# Mutations at the interface between a nanobody and Srp19

A tryptophan in a loop was the most distinctive residue of this site on Srp19, a signal recognition particle protein from a Candidatus Bathyarchaeota archaeon. The binder was a 118-residue nanobody. All structures and binding effects described here were predicted by computation, and none was measured.

Target sequence: MRKKRRLVFWPAYFESNNTRGEGRRVPKAQAIRSVSIGELYRAAEELELNPELKPSSAYTKKPWDRTGSVIVNKAKSKTLTTTEIASRIRSNRSKR

Starting nanobody: QVKLEESGGGLVQAGGSLRLSCAASGRTEWLFRMGWFRQTPGKERELVAAIFLLPGSTHYADSVKGRFTISRDNAKSTVYLQMNSLKPEDTAVYYCAAEDDSGDGLYWGPGTQVTVSS

The two are predicted to dock like this:
């Protein structure tokens, strides 16, 4: 049996331009336009989720690939964690 | 606004070493990735090495693995490229690049020439 569960988060979960069928996992009112993997990682780190960054495997000749996923150990439900991350991304954007 | 300034380029004999530095200034607190690209005339810029500033993980082009090392100075928002066992095919203009975490900021330095003579 798995001793620890891990949650995977993708920028698409938070993307206001996506329908739920395209991968959005928060209500549109809580979503963020053009979410990057960097914003996702920073939010998870600031929430003390001890994130692991998994950049896309397509880091090839293209200058900067902004895709990938962030993996955290499960401490709360995925739904609650998703909401907290979205809120942190929005907060960080307001600081800019 | 992030400004990048490279240093450390020059002429070196094959088999030698150079250390490039790239200092970032301005609003550097939101930077997520920094790295080095190189370009020869008539070719596209190619990635040489990159470092993700928050997690610290690195990536290298296959052509430089084992010879080049990217690192950063946490206190100064500076990245370094240690280039060992240099070959004539490493001759290029080397550009520092940085990206912030929002995806809106992509910054390039003016470039520094590295010339490796046989």
């Amino acid at each position: 049996m798995r001793k620890k569960r891990r949650l995977v988060f993708w920028p698409a979960y938070f993307e206001s331009n996506n329908t739920r069928g395209e991968g959005r996992r928060v209500p549109k009112a809580q979503a963020i336009r053009s979410v990057s993997i960097g914003e996702l990682y920073r939010a998870a780190e600031e929430l003390e989720l001890n994130p692991e960054l998994k950049p896309s495997s397509a880091y090839t000749k293209k200058p900067w690939d902004r895709t990938g996923s962030v993996i955290v150990n499960k401490a709360k439900s995925k739904t609650l964690t998703t909401t907290e991350i979205a809120s942190r991304i929005r907060s960080n954007r307001s600081k800019r | 606004q992030v400004k990048l300034e490279e240093s450390g380029g020059g002429l070196v004999q094959a088999g030698g070493s150079l250390r490039l530095s790239c200092a970032a200034s301005g609003r550097t607190e939101w930077l997520f990735r920094m790295g080095w690209f190189r370009q020869t005339p008539g070719k596209e810029r190619e990635l040489v090495a990159a470092i993700f500033l928050l997690p610290g993980s690195t990536h290298y082009a296959d052509s430089v693995k084992g010879r080049f090392t990217i690192s950063r100075d946490n206190a100064k928002s500076t990245v370094y490229l240690q280039m060992n066992s240099l070959k004539p095919e490493d001759t290029a203009v080397y550009y520092c690049a940085a990206e912030d975490d929002s995806g809106d900021g992509l910054y390039w330095g003016p470039g520094t020439q590295v010339t490796v003579s046989s």

Numbering ran sequentially along each chain, without an antibody scheme. Besides Trp64, the target presented a helix bearing Gly38, Glu39, Tyr41 and Arg42, a strand bearing Leu53 and Pro55, and a basic end terminating in Arg96. A script made each candidate by mutating the current lead, initially the starting nanobody.

## CDR1 and the target strand

The first candidate changed leucine 31 to isoleucine and alanine 98 to serine, at CDR1 and CDR3 positions that only grazed target Arg42 and Trp64, respectively. The prediction was a probable impairment, and the pair was dropped. No reliable pose emerged, which such marginal contacts did not explain.

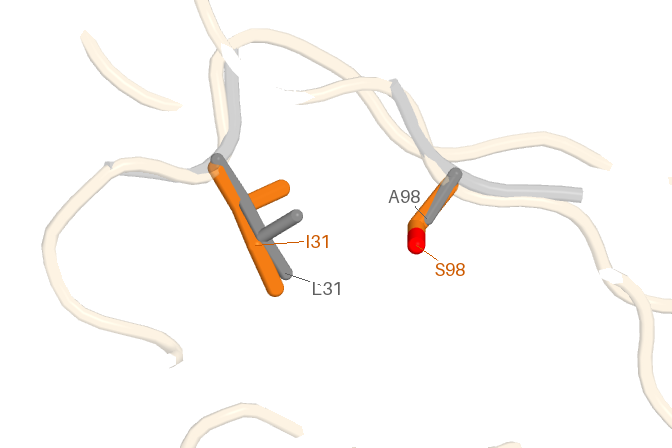
Leucine 31 to isoleucine and alanine 98 to serine, with old side chains gray and new ones orange; target residues, blue elsewhere, were too distant to draw. These views use one predicted model apiece and draw its polar contacts as dashes; the description keeps to bonds found in a majority of the models.

Arginine 27 to aspartate, tryptophan 30 to threonine and arginine 33 to histidine all fell in CDR1. Binder Arg27 had brushed the target's basic end, Trp30 had rested on target Arg42, Asn92 and Arg96, and Arg33 had met target Trp64 and the Asp65 backbone. This binder was predicted to be a far weaker hit than the current lead. It could not be placed confidently, perhaps partly because threonine lacked tryptophan's broad face for packing against arginines.

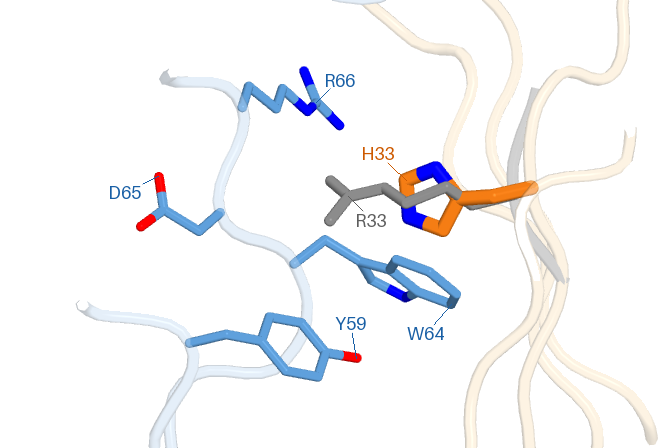
Arginine 33 to histidine, overlaid on the earlier pose, with target Trp64, Asp65 and Arg66.

In CDR2, phenylalanine 52 to tyrosine accompanied serine 57 to asparagine. The phenylalanine had lain against target Leu53 and Pro55, while the serine had no steady partner. Computationally, the candidate bound favorably compared with the current lead and replaced it. Binder Tyr52 kept the packing, and Asn57 hydrogen-bonded to the backbone of target Leu53. The amide's longer reach plausibly helped, although neither mutation was tested alone.

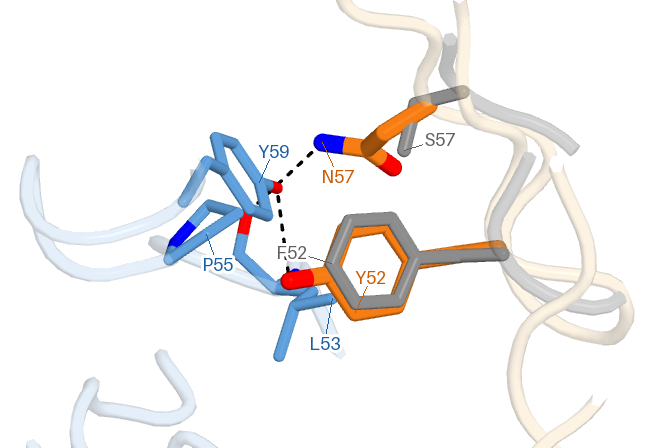
Phenylalanine 52 to tyrosine and serine 57 to asparagine, with target Leu53, Pro55 and Tyr59.

## The target helix and tryptophan loop

Serine 102 to alanine, glycine 105 to tyrosine and leucine 106 to glycine altered CDR3. Binder Ser102 had hydrogen-bonded to target Arg66 and Arg96, Gly105 had no stable contact, and Leu106 had leaned on target Trp64. The predicted effect on affinity was detrimental. The pose shifted, none of the new residues held a contact, and binder Glu99 lost its packing against Trp64, suggesting a less well supported loop.

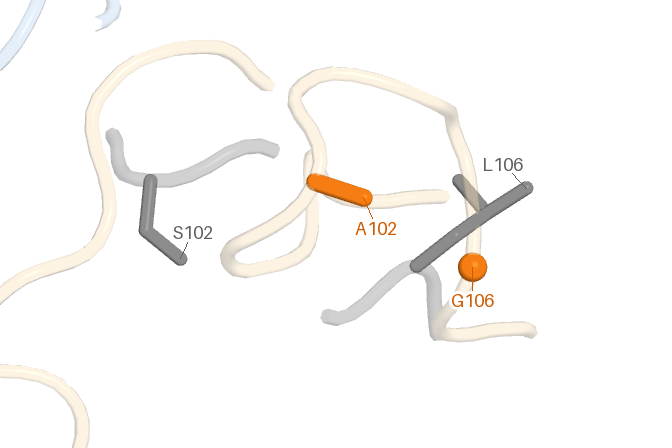
Serine 102 to alanine and leucine 106 to glycine, with the old binder overlaid on the new pose and no target residue near enough to draw.

Leucine 54 to tyrosine was paired with leucine 106 to isoleucine. The former leucine, in CDR2, had touched target Tyr41 and Arg42, and the latter target Trp64. The modelled binder engaged the target far less readily. With no dependable pose, crowding of the helix by the new ring remained only a possibility.

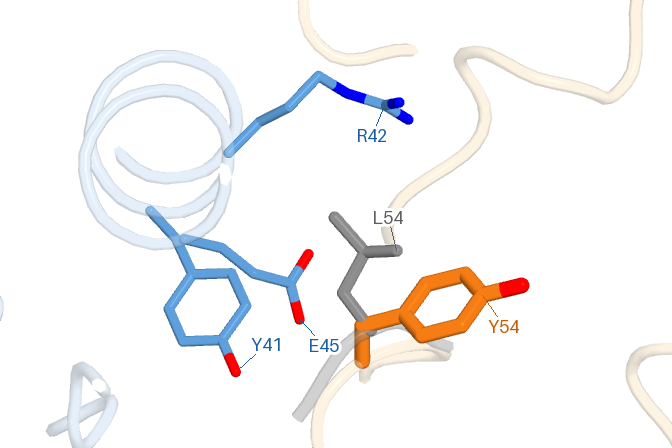
Leucine 54 to tyrosine, with target Tyr41, Arg42 and Glu45.

Another candidate combined tryptophan 30 to phenylalanine, aspartate 101 to asparagine and aspartate 104 to asparagine. Binder Trp30 had covered target Arg42 and Arg96, and in CDR3, Asp101 had formed salt bridges to both while Asp104 had no steady partner. The set was computed to reduce affinity. In a shifted pose, binder Phe30 only skimmed Arg42, Asn104 grazed Arg96, and Asn101 hydrogen-bonded to Arg42. A smaller ring and neutral amides probably suited this basic patch less well.

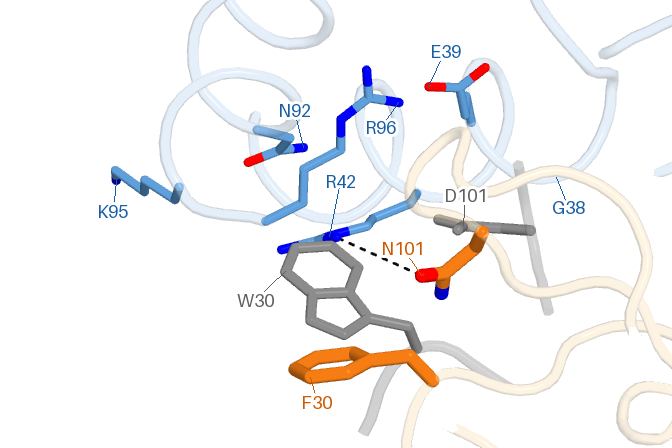
Aspartate 101 to asparagine and tryptophan 30 to phenylalanine, with target Gly38, Arg42, Asn92 and Arg96.

Phenylalanine 32 to isoleucine came with arginine 33 to tryptophan and aspartate 104 to isoleucine. Binder Phe32, in CDR1, had sat against target Gly38, Tyr41 and Leu53, Arg33 had bonded to the target's Asp65 backbone, and Asp104 had been free. A large impairment was predicted, and no credible pose was found. Glycine leaves room on a helix surface that a flat ring may have filled better than a branched chain.

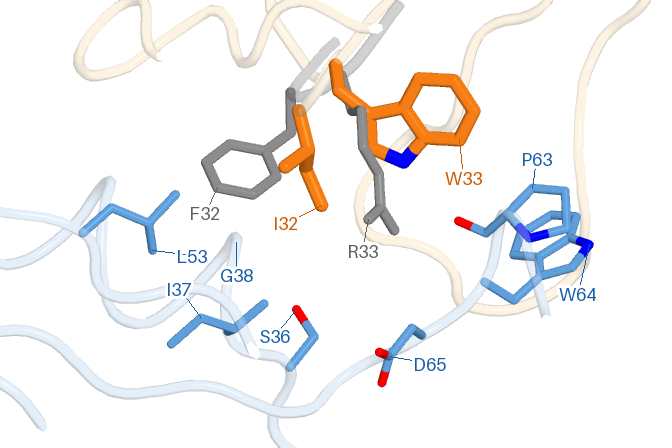
Phenylalanine 32 to isoleucine and arginine 33 to tryptophan, overlaid on the earlier pose, with target Gly38, Leu53, Trp64 and Asp65.

Next came proline 55 to phenylalanine, glycine 103 to alanine and aspartate 104 to proline. Only the CDR2 proline had held steady contacts, with target Tyr41 and Leu53. The candidate was modelled as a much weaker hit than the current lead. Its placement was uncertain, and either bulk in CDR2 or a stiffened CDR3 could have been responsible.

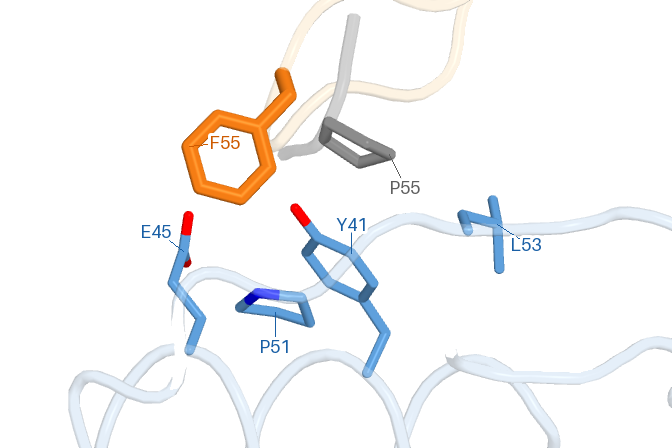
Proline 55 to phenylalanine, overlaid on the earlier pose, with target Tyr41, Glu45 and Leu53.

Arginine 27 to leucine, leucine 54 to isoleucine and glycine 103 to serine spanned all three CDRs. Binder Arg27 had skirted target Lys95 and Arg96, Leu54 had met target Tyr41 and Arg42, and Gly103 had no lasting contact. Computationally, this binder compared very unfavorably with the current lead. No trustworthy pose remained, and the contacts did not identify a cause.

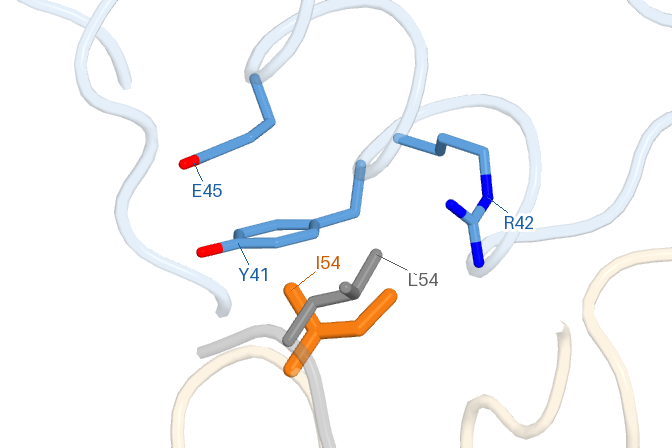
Leucine 54 to isoleucine, with target Tyr41, Arg42 and Glu45.

## The CDR3 and CDR2 contacts

Serine 102 to threonine was made alone. The serine had hydrogen-bonded to target Arg96 and, through its backbone, to target Arg66. The expected effect on affinity was beneficial, and the candidate became the current lead. Threonine kept the backbone bond, gave up the Arg96 bond and packed against target Glu39, so its extra methyl group probably improved the fit to the helix.

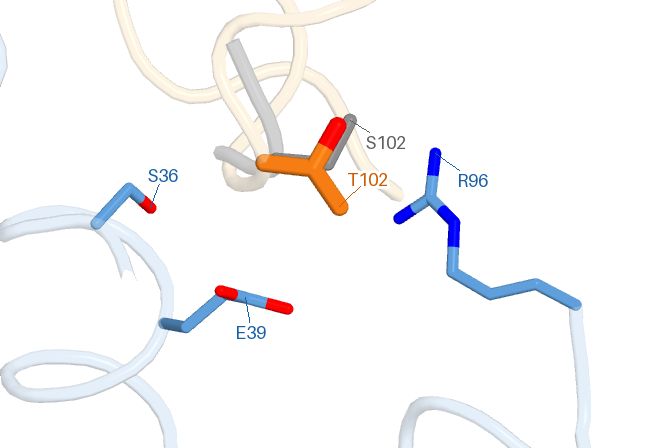
Serine 102 to threonine, with target Ser36, Glu39 and Arg96.

Tyrosine 52 to arginine and aspartate 100 to proline replaced a ring lying on target Leu53 and Pro55 and a CDR3 acid paired with target Arg96. The binder was predicted to engage the target far less readily. It lacked a reliable pose, consistent with placing charge on a nonpolar patch while removing a salt bridge.

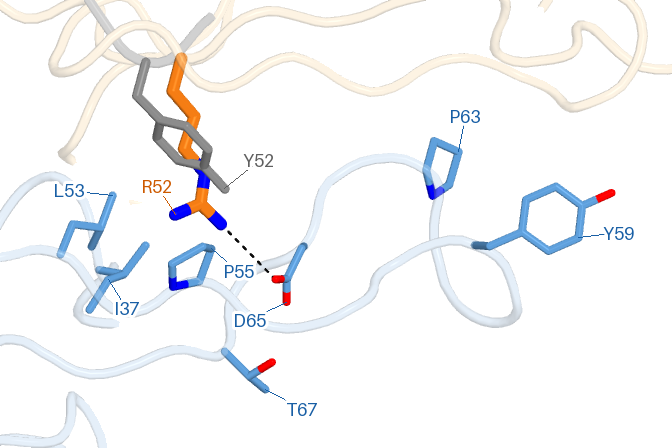
Tyrosine 52 to arginine, with target Leu53, Pro55 and Pro63.

Proline 55 to alanine trimmed the binder residue adjoining target Tyr41 and Leu53. It was computed to be affinity-neutral, and the current lead kept proline. Alanine made the same contacts, suggesting that a small nonpolar side chain sufficed.

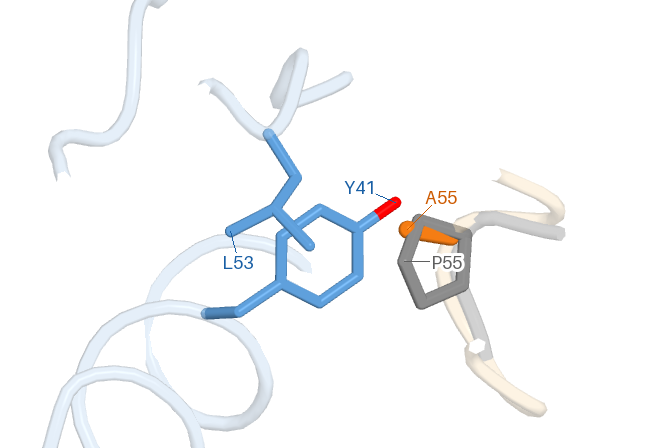
Proline 55 to alanine, with target Tyr41 and Leu53.

Phenylalanine 32 to valine was joined by aspartate 104 to tryptophan. In the current lead, the ring covered target Gly38 and Tyr41, and the acid paired with target Arg66. The calculation indicated a severe impairment. No convincing pose resulted, possibly because valine could not span the helix surface, although the salt bridge was also removed.

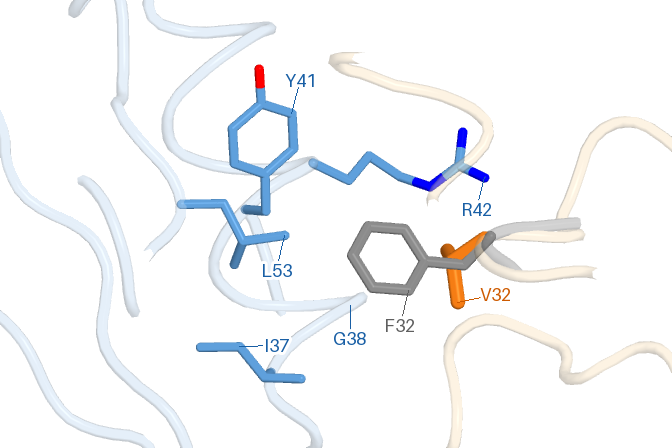
Phenylalanine 32 to valine, with target Gly38, Tyr41 and Leu53.

## Around target Tyr41 and Trp64

Glycine 35 to proline, in CDR1, accompanied leucine 54 to phenylalanine. The glycine had scarcely reached target Trp64, and the leucine had contacted target Tyr41 and Arg42. The result was a weaker predicted hit than the current lead. Binder Pro35 met target Pro63, but Phe54 retained only Tyr41, and binder Asp101 stopped packing against target Glu39. Either the rigid ring or the proline may have disturbed the fit along the helix.

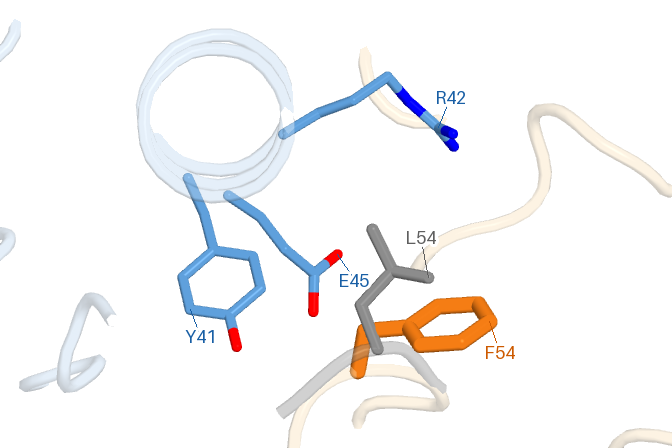
Leucine 54 to phenylalanine, with target Tyr41, Arg42 and Glu45.

Arginine 33 to valine, leucine 54 to methionine and aspartate 104 to arginine were made together. Binder Arg33 had packed against target Trp64 and bonded to that loop's backbone, Leu54 had touched target Tyr41 and Arg42, and Asp104 had paired with target Arg66. Computationally, this binder bound more favorably, and all three mutations were carried forward. Binder Val33 still touched Trp64, and Met54 extended the helix contacts to target Glu45, while Arg104 lay near the like charge of target Arg93. A flexible, unbranched methionine may have offset the lost polar bonds, but its contribution was not isolated.

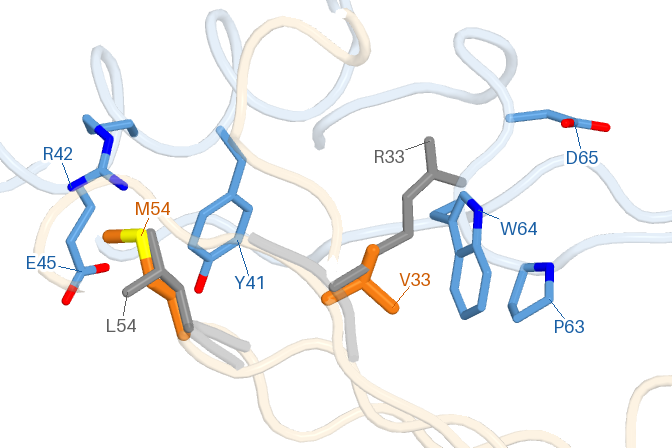
Leucine 54 to methionine and arginine 33 to valine, with target Tyr41, Arg42, Glu45 and Trp64.

## The basic patch and the interface rim

Methionine 34 to tyrosine and aspartate 100 to glycine changed a CDR1 residue that grazed target Trp64 and the acid paired with target Arg96. The predicted effect on affinity was strongly detrimental. Binder Tyr34 remained marginal and Gly100 held no contact. The lost salt bridge and a looser loop were plausible causes, despite new packing elsewhere in CDR3.

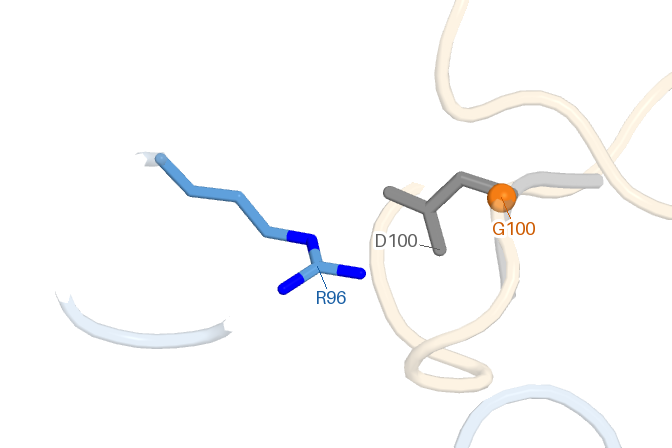
Aspartate 100 to glycine, with target Arg96.

Arginine 27 to tyrosine came with aspartate 101 to serine and arginine 104 to serine. Binder Arg27 had brushed target Arg96, Asp101 had bridged target Arg42 and Arg96, and Arg104 had neighbored target Arg93. The modelled binder engaged the target much less readily. No pose could be trusted, and losing two salt bridges probably outweighed any relief of repulsion.

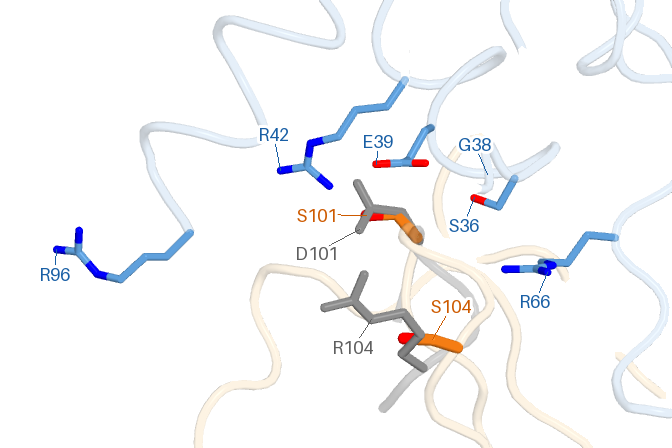
Aspartate 101 to serine and arginine 104 to serine, with target Glu39, Arg42, Arg66 and Arg96.

Valine 33 to glutamate, proline 55 to valine and threonine 102 to serine altered residues that had touched the target at Trp64, at Tyr41 and Leu53, and at Glu39, respectively. The set was computed to reduce affinity sharply. Binder Glu33 and Val55 kept those contacts, whereas Ser102 only skimmed the target. Reversing the threonine mutation probably contributed, but the contacts did not explain the size of the loss.

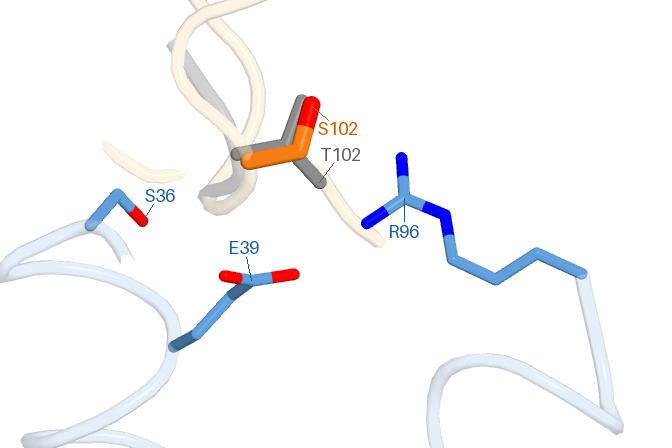
Threonine 102 to serine, with target Ser36, Glu39 and Arg96.

Leucine 31 to phenylalanine was paired with asparagine 57 to phenylalanine. The leucine had grazed target Arg42, and the asparagine had packed against target Leu53 and bonded to its backbone. A large impairment was predicted. Binder Phe31 gained a backbone hydrogen bond to Arg42, but Phe57 hardly reached target Pro55, and Tyr52 lost its packing there. The strand edge seemed to prefer a hydrogen-bonding partner to another ring.

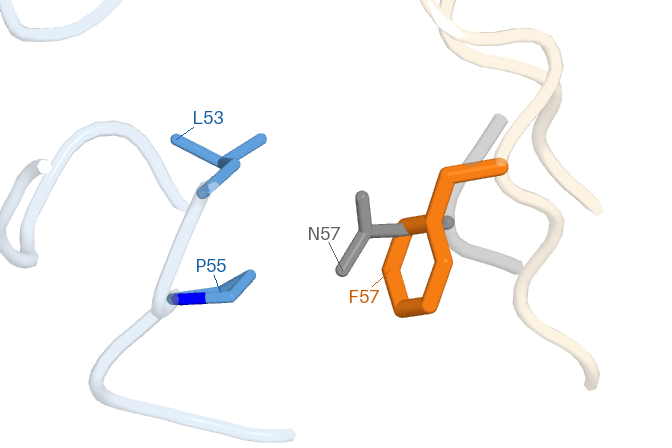
Asparagine 57 to phenylalanine, with target Leu53 and Pro55.

## The whole interface

The best design carried arginine 33 to valine, phenylalanine 52 to tyrosine, leucine 54 to methionine, serine 57 to asparagine, serine 102 to threonine and aspartate 104 to arginine. It was predicted to bind far better than the starting nanobody, with moderate confidence in the modelled interface.

Final nanobody: QVKLEESGGGLVQAGGSLRLSCAASGRTEWLFVMGWFRQTPGKERELVAAIYLMPGNTHYADSVKGRFTISRDNAKSTVYLQMNSLKPEDTAVYYCAAEDDTGRGLYWGPGTQVTVSS

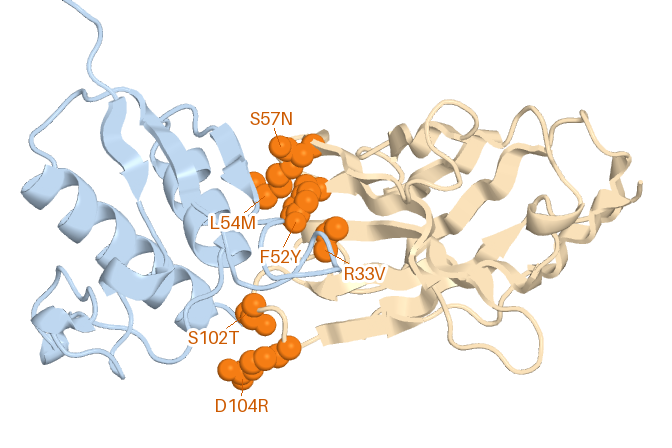
The final complex, with the target pale blue, the binder pale orange and side chains that differed from the start as orange spheres.

The predictions favored a binder that met target Arg42 and Arg96 with aspartates at 100 and 101 and a broad tryptophan ring at 30. Along the target helix, they favored phenylalanine at binder position 32, flexible methionine at 54, compact proline or alanine at 55, and threonine at 102. The target strand was best served by tyrosine at 52 for packing and asparagine at 57 for a hydrogen bond to its backbone. Target Trp64 was surrounded by a mostly nonpolar surface of binder Val33, Phe37, Ala50 and Ala97, with Glu99 supplying a hydrogen bond.

The predictions argued against removing either aspartate, shrinking the aromatics at 30 and 32, placing rings at 54 or 57, or enlarging position 55. Those cautions all came from candidates with several mutations, so the cost of each individual change remained an inference.